Designing a nanobody against a Stenotrophomonas thioredoxin

The target is a thioredoxin family protein from Stenotrophomonas, possibly one domain of a longer chain. Its sequence is: MTLKTGKVHEVDAAAFNKMVREPSLPILLYIWAPWCPPCLPMGPEYEKAAAACTDVLFLKVNAATDSQLLTALNIASVPTLVLNDSNGVQVARFTGALTAPQIAALLERSLGSPAV

The binder is a 125-residue nanobody, numbered sequentially rather than by an antibody scheme. It starts as: DVQLVESGGGLVQPGGSLRLSCAASGRTFSDYAMGWFRQAPGKAREFVVAISPGGITSDAVSLEGRFTISRDNAKNTVYLQINSLRPEDTAVYYCASIDPHRLEGAGSPDAVVYWGQGTLVTVSS

Backbone model:
């Protein structure tokens, strides 16, 4: 199954691992939890970023239901973003809530040419 | 049922540190997310920090990482390390148990399943 850009998709560990092994686009993964207060305002911002950044696949995983993926990625806190490039290589990680413009800036710094 | 008893509050100077403890009794400590809330005089009770059953944390952004939660499931105890204390940190601190799957009111006092009695922290000016 190929997921479309422009939307946020909730995934489990199996789906995420498959997409990283079969890369075609950069993948941004948002790790969140229902008990996580900073995750409340970040959810809508992540959706805005996904709608604006159609060359990146936006995924989310619920930390309360998928502890194996959190262990595999060494996630210690929520909210957390993990970015894999189009080759499936992790190229960035950020802990803390971000706005849509801040998410876009993270993608630009991490996937584009560094500022020279 | 879970009973929560806080300890470790007291009077401290600005810039100091305190470690609060919350002893839990009851059958299902390890099933809950555990957290700390605080209530300053004349203010609503507010979220400080939480930790999931598996040790994943989240804290209030306004606290700038000065508050660190940990848990010891073997001892049924939750800890709050408070560093770089400021006068505005003066409050009653409450230990809380939280359903880790509940979305409604996340971080609000209404999401709490069990409350402790509170321990007072006073930061002298």
């Amino acid at each position: 199954m190929t997921l479309k850009t422009g939307k946020v998709h909730e995934v489990d560990a199996a789906a995420f691992n498959k997409m990283v092994r079969e890369p075609s686009l950069p993948i941004l993964l948002y790790i969140w939890a229902p008990w996580c207060p900073p995750c409340l305002p970040m959810g809508p911002e992540y959706e805005k970023a996904a709608a604006a950044c159609t060359d990146v696949l936006f995924l989310k995983v619920n930390a309360a239901t998928d502890s194996q993926l959190l262990t595999a990625l060494n996630i210690a806190s929520v909210p957390t973003l993990v970015l894999n490039d189009s080759n499936g290589v992790q190229v960035a990680r950020f802990t803390g809530a971000l706005t849509a413009p801040q998410i876009a800036a993270l993608l630009e710094r991490s996937l584009g040419s560094p500022a020279v | 049922d879970v009973q929560l008893v806080e300890s470790g509050g007291g009077l401290v100077q600005p810039g100091g540190s305190l470690r609060l403890s919350c002893a839990a009794s009851g059958r299902t400590f390890s099933d809950y997310a555990m957290g700390w809330f605080r209530q300053a005089p004349g203010k609503a009770r507010e979220f400080v920090v939480a930790i999931s059953p598996g040790g994943i944390t989240s804290d209030a952004v306004s606290l700038e990482g000065r508050f660190t939660i940990s848990r010891d499931n073997a001892k049924n105890t939750v800890y709050l390390q408070i560093n770089s204390l400021r006068p505005e940190d003066t409050a009653v601190y409450y230990c809380a148990s939280i359903d880790p799957h509940r979305l409604e009111g996340a971080g609000s006092p209404d999401a709490v399943v069990y409350w402790g009695q509170g321990t007072l922290v006073t930061v002298s000016s």

The target's site spans W32 through L40, including the motif W35-C36-P37-P38-C39, along with A64, L70 and a loop from I75 to P79. Nothing here was measured: all structures and effects on binding are predicted. Each step mutates the working design, the best so far, and is compared with it.

What follows from S to W at position 58 in CDR2, with R to D at position 102 in CDR3? The calculation strongly disfavors the pair, so the starting design stays. Binder S58 lies against target W35, C36 and V78 and hydrogen-bonds to the V78 backbone, while R102 only grazes target P34 and W35. The variant cannot be placed reliably. Tryptophan may be too large for serine's niche, though the charge reversal could also contribute.

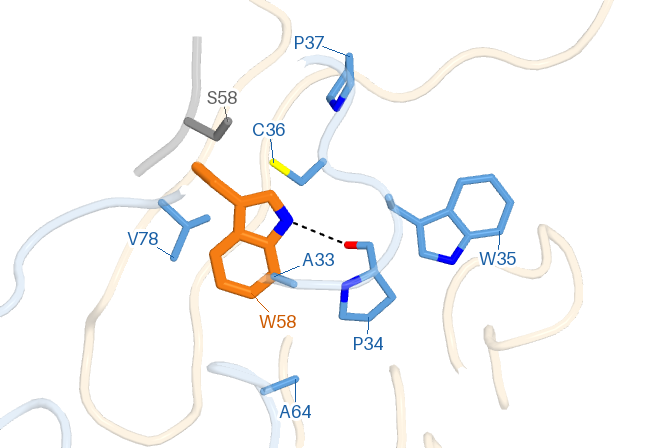
S to W at position 58 near target W35, C36 and V78, with the old side chain gray, the new one orange and the target blue. The close-ups each come from a single predicted structure, whose polar contacts are dashed; the text follows the consensus of the predictions, so the two can differ.

What about R to K at position 102, with L to H at position 103? This pair is strongly favored and becomes the working design. K102 remains peripheral. Binder L103 touched target W32 and P34; histidine keeps both, reaches C39 and L40, and hydrogen-bonds to the P34 backbone. A ring that offers both a flat face and polar nitrogens plausibly explains the gain, although the mutations are not separated.

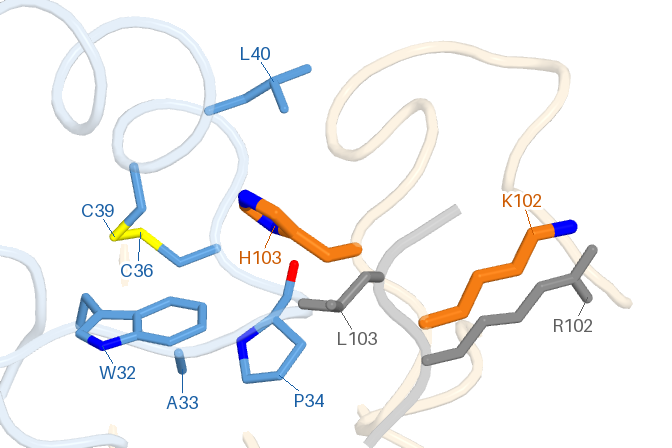
L to H at position 103 and R to K at position 102, with target W32, P34, C39 and L40.

How does I to F at position 56 in CDR2 fare? It is heavily disfavored and dropped. Isoleucine touches target W35, L70, A76, S77 and V78. Phenylalanine gives up S77 and V78 for S67 and I75, while binder H103 loses its hydrogen bond and its contact with target L40. In this setting, the ring seems to unsettle both loops.

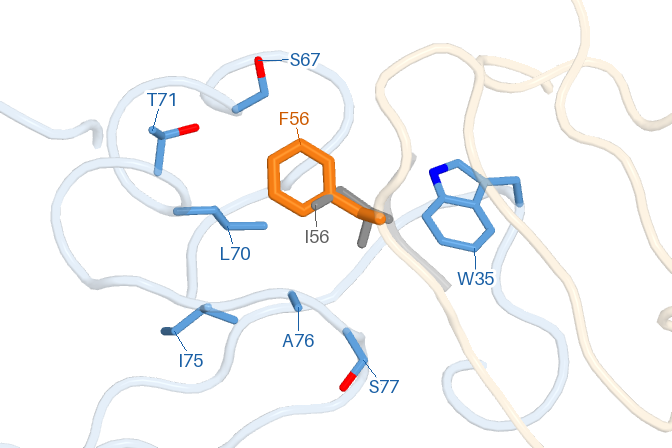
I to F at position 56, with target W35, S67, L70 and I75.

What does H to F at position 103 do? The calculation disfavors it, and histidine stays. Phenylalanine retains target P34 and L40 but loses W32, C39 and the hydrogen bond, which its side chain cannot make. Aromatic character alone appears insufficient here.

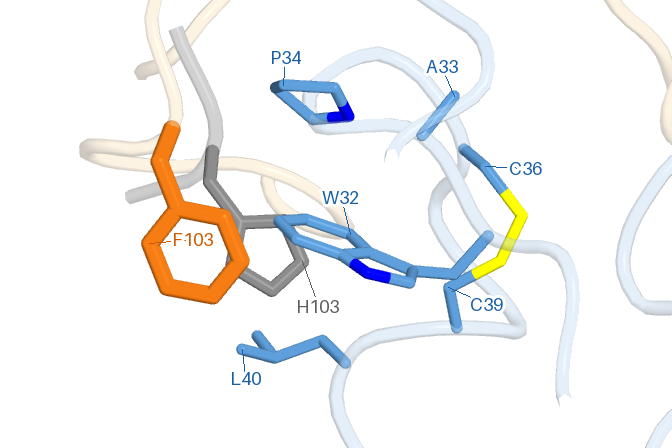
H to F at position 103, with target W32, P34, C39 and L40.

Next, what of S to D at position 58, with G to P at position 107 in CDR3? The pair is strongly disfavored and discarded. Binder G107 only brushed target P37, and the variant has no dependable placement. Aspartate would bring a charge against target W35 and V78, and proline restricts the backbone; either could be responsible.

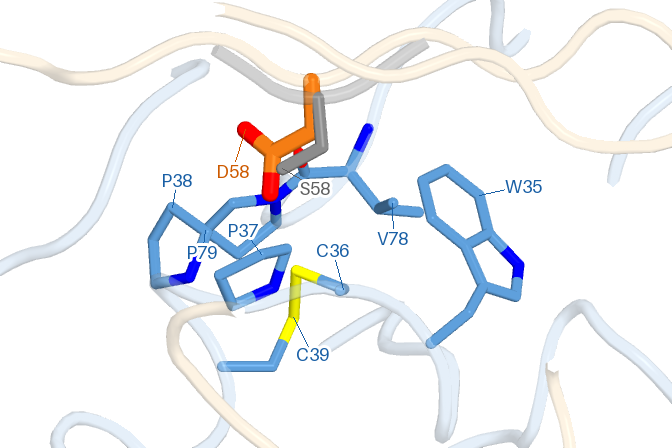
S to D at position 58, overlaid on the earlier pose, with target W35, C36 and V78.

And S to I at position 58, with H to F at position 103? The calculation strongly disfavors this combination, which is set aside. Its binding position is uncertain. Since F103 alone did less harm and kept a defined interface, isoleucine probably adds to the damage, being bulkier than serine and lacking its hydroxyl.

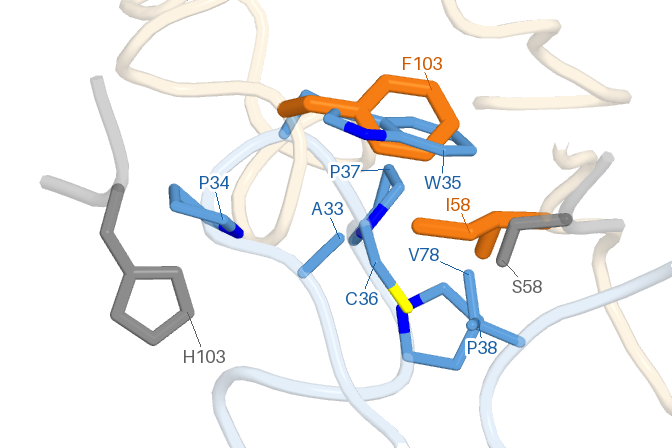
S to I at position 58 and H to F at position 103, overlaid on the earlier pose, with target P34, W35 and V78.

What happens with D to W at position 59 in CDR2? The calculation is indifferent, and the working design stands. Both side chains merely skim target P38. Binder T57 gains a hydrogen bond to the target's A76 backbone, without evident benefit. The large ring apparently finds little to hold.

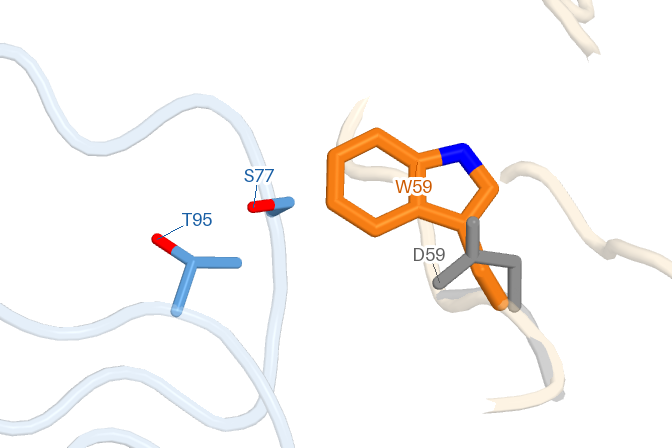
D to W at position 59, with target S77 and T95.

How about T to F at position 57 in CDR2? This mutation is favored and carried forward. The binder backbone here already hydrogen-bonds to the backbones of target A76 and V78. Phenylalanine preserves that pairing and rests against A76 and S77. The added surface likely outweighs binder I56 losing touch with target W35.

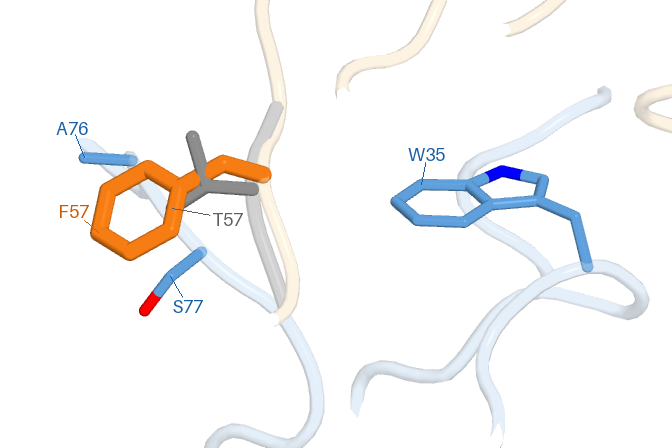
T to F at position 57, with target W35, A76 and S77.

What comes of A to V at position 33 in CDR1, with D to S at position 59? The calculation favors the pair, and both join the working design. Like alanine, binder V33 meets target W35, while S59 stays at the fringe of P38. Binder H101 loses contact with target A64. Valine may cover the tryptophan more fully, or removing a charge may help; the contacts do not settle it.

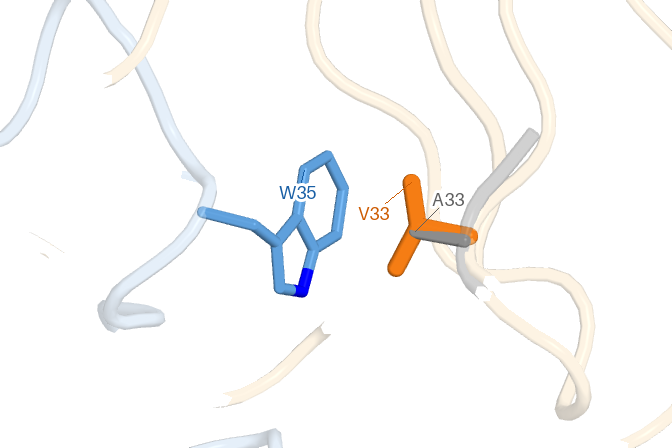
A to V at position 33, with target W35.

Where do S to A at position 52 and G to S at position 54, both in CDR2, lead? The pair is neither favored nor disfavored, and is not kept. Alanine touches target W35 as serine did, and position 54 has no lasting contact either way. The hydroxyl of binder S52 thus seems dispensable.

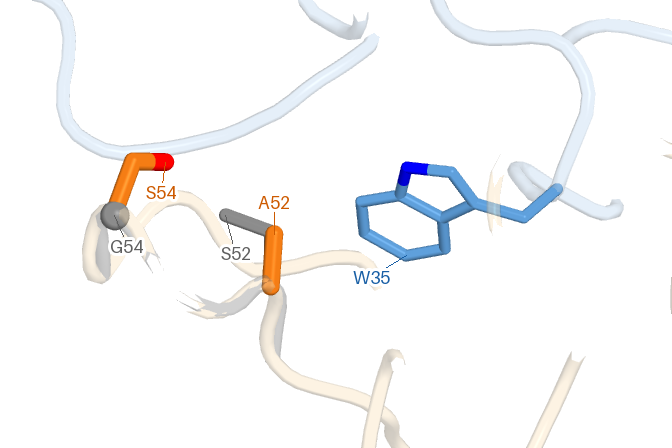
S to A at position 52 and G to S at position 54, with target W35.

What if S to A at position 52 accompanies I to F at position 56? The calculation sees little difference, so the working design is unchanged. Binder A52 still meets target W35. F56 keeps target L70 and V78 and trades A76 and S77 for A33, W35 and A63, while binder H101 regains target A64. The exchange looks roughly even.

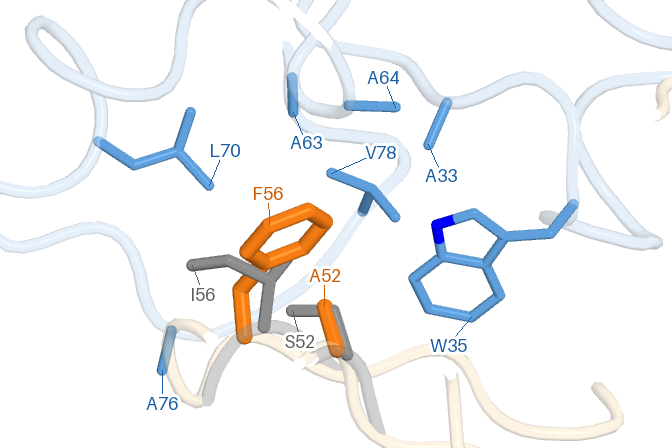
I to F at position 56 and S to A at position 52, with target A33, W35, A63 and L70.

What is the effect of F to G at position 57, with G to A at position 105 in CDR3? The pair is disfavored and left behind. Glycine keeps the backbone pairing but loses the ring's contacts with target A76 and S77. Position 105 loses its faint touch on target L40, and binder S58 parts from target C36. This fits the earlier benefit of F57, though A105 may share the blame.

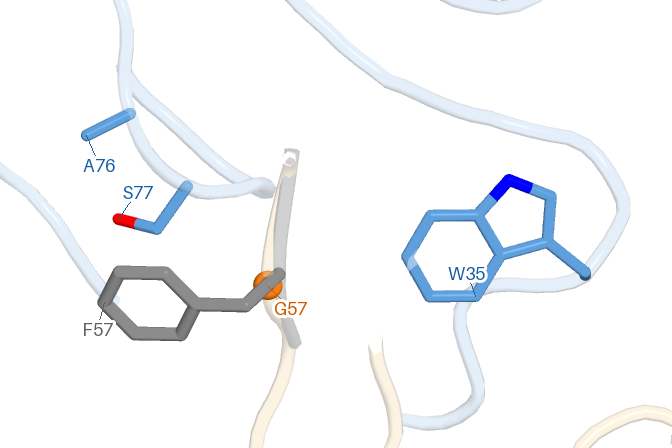
F to G at position 57, with target W35, A76 and S77.

How do S to P at position 58 and G to F at position 107 fare? They are strongly disfavored, and neither is adopted. No trustworthy arrangement emerges. Proline lacks both a hydroxyl and a backbone NH, so it cannot donate a hydrogen bond to target V78. Phenylalanine might also crowd target P37.

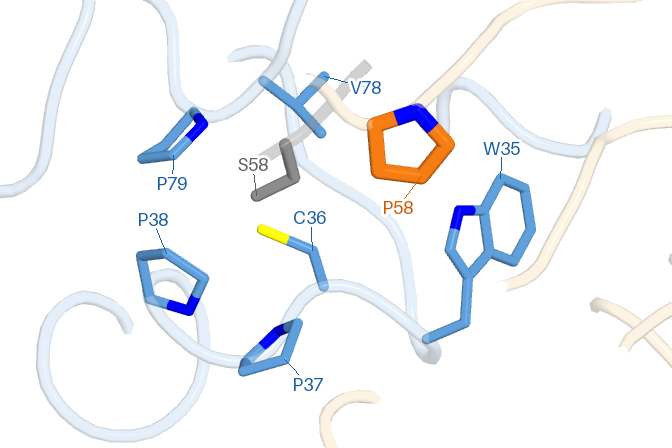
S to P at position 58, with target W35, C36 and V78.

What does I to F at position 56 do alone in the present working design? The result is essentially neutral, and isoleucine stays. The contacts match those seen alongside A52, so the ring's tolerance does not require that mutation. Unlike in the third step, F56 keeps target V78, and binder H103 is undisturbed. The mutations since adopted at positions 33, 57 and 59 presumably let it settle differently.

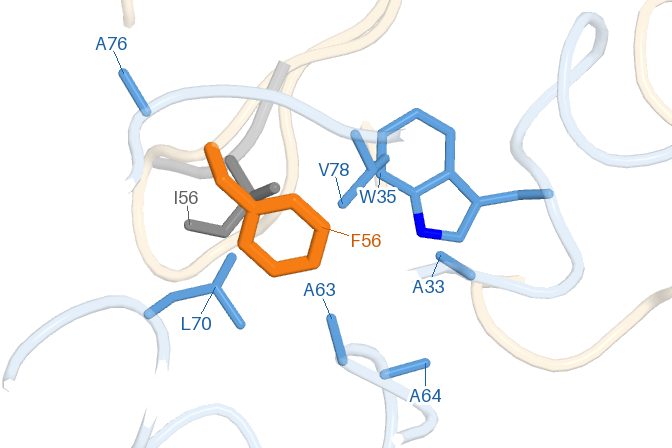
I to F at position 56, with target A33, W35, A63 and V78.

What about H to V at position 103? The calculation disfavors it, so histidine is retained. Valine reaches only target P34, losing W32, C39, L40 and the hydrogen bond. Binder H101 regains target A64, which does not compensate. Like leucine and phenylalanine, valine has no polar side-chain group, and it is shorter too.

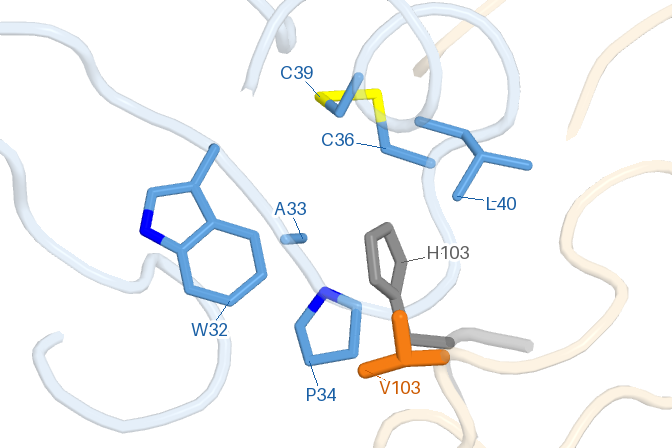
H to V at position 103, with target W32, P34, C39 and L40.

What results from S to E at position 52, with S to D at position 58? The pair is heavily disfavored and rejected. The nanobody shifts, neither new residue holds a steady contact, and binder I56 leaves target A76, S77 and V78. Both serines lay against target W35, where burying carboxylates would probably be costly.

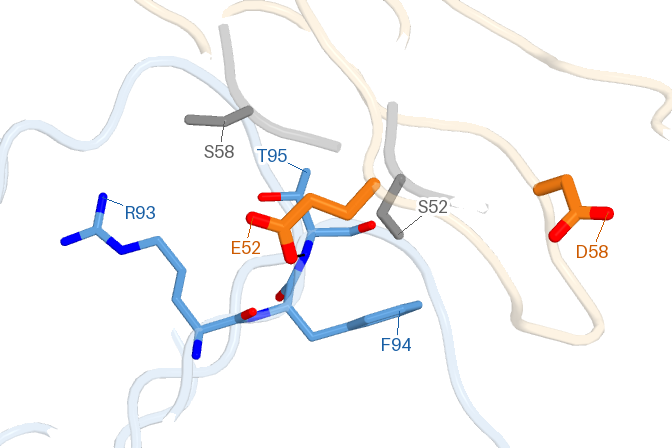
S to D at position 58 and S to E at position 52, with the earlier binder overlaid on the variant's pose and target R93, F94 and T95.

The best design comes from the ninth step and carries V33, F57, S59, K102 and H103. The calculation strongly favors it over the start and places its interface with confidence. Its sequence is: DVQLVESGGGLVQPGGSLRLSCAASGRTFSDYVMGWFRQAPGKAREFVVAISPGGIFSSAVSLEGRFTISRDNAKNTVYLQINSLRPEDTAVYYCASIDPHKHEGAGSPDAVVYWGQGTLVTVSS

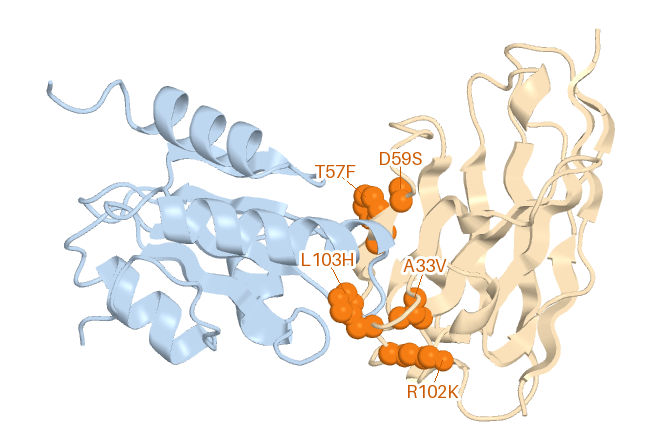
The final complex, with the target pale blue, the binder pale orange and side chains that differ from the start as orange spheres.

The predictions favor surrounding target W35 with small, uncharged side chains, here binder V33, A50, S52, S58 and A106, while framework F47 covers target P37. Along the target's A76 to V78 stretch, they favor backbone pairing and an aromatic ring at binder position 57, beside a hydrophobic residue at 56, where isoleucine is safer than phenylalanine. At 103 they favor histidine, which spans target W32, P34, C39 and L40 and hydrogen-bonds to the P34 backbone. Positions 54 and 59 appear more permissive. The models argue against nonpolar replacements at 103, acidic residues against target W35, and replacing binder S58: every variant without that serine is strongly disfavored, though each also carries a second mutation.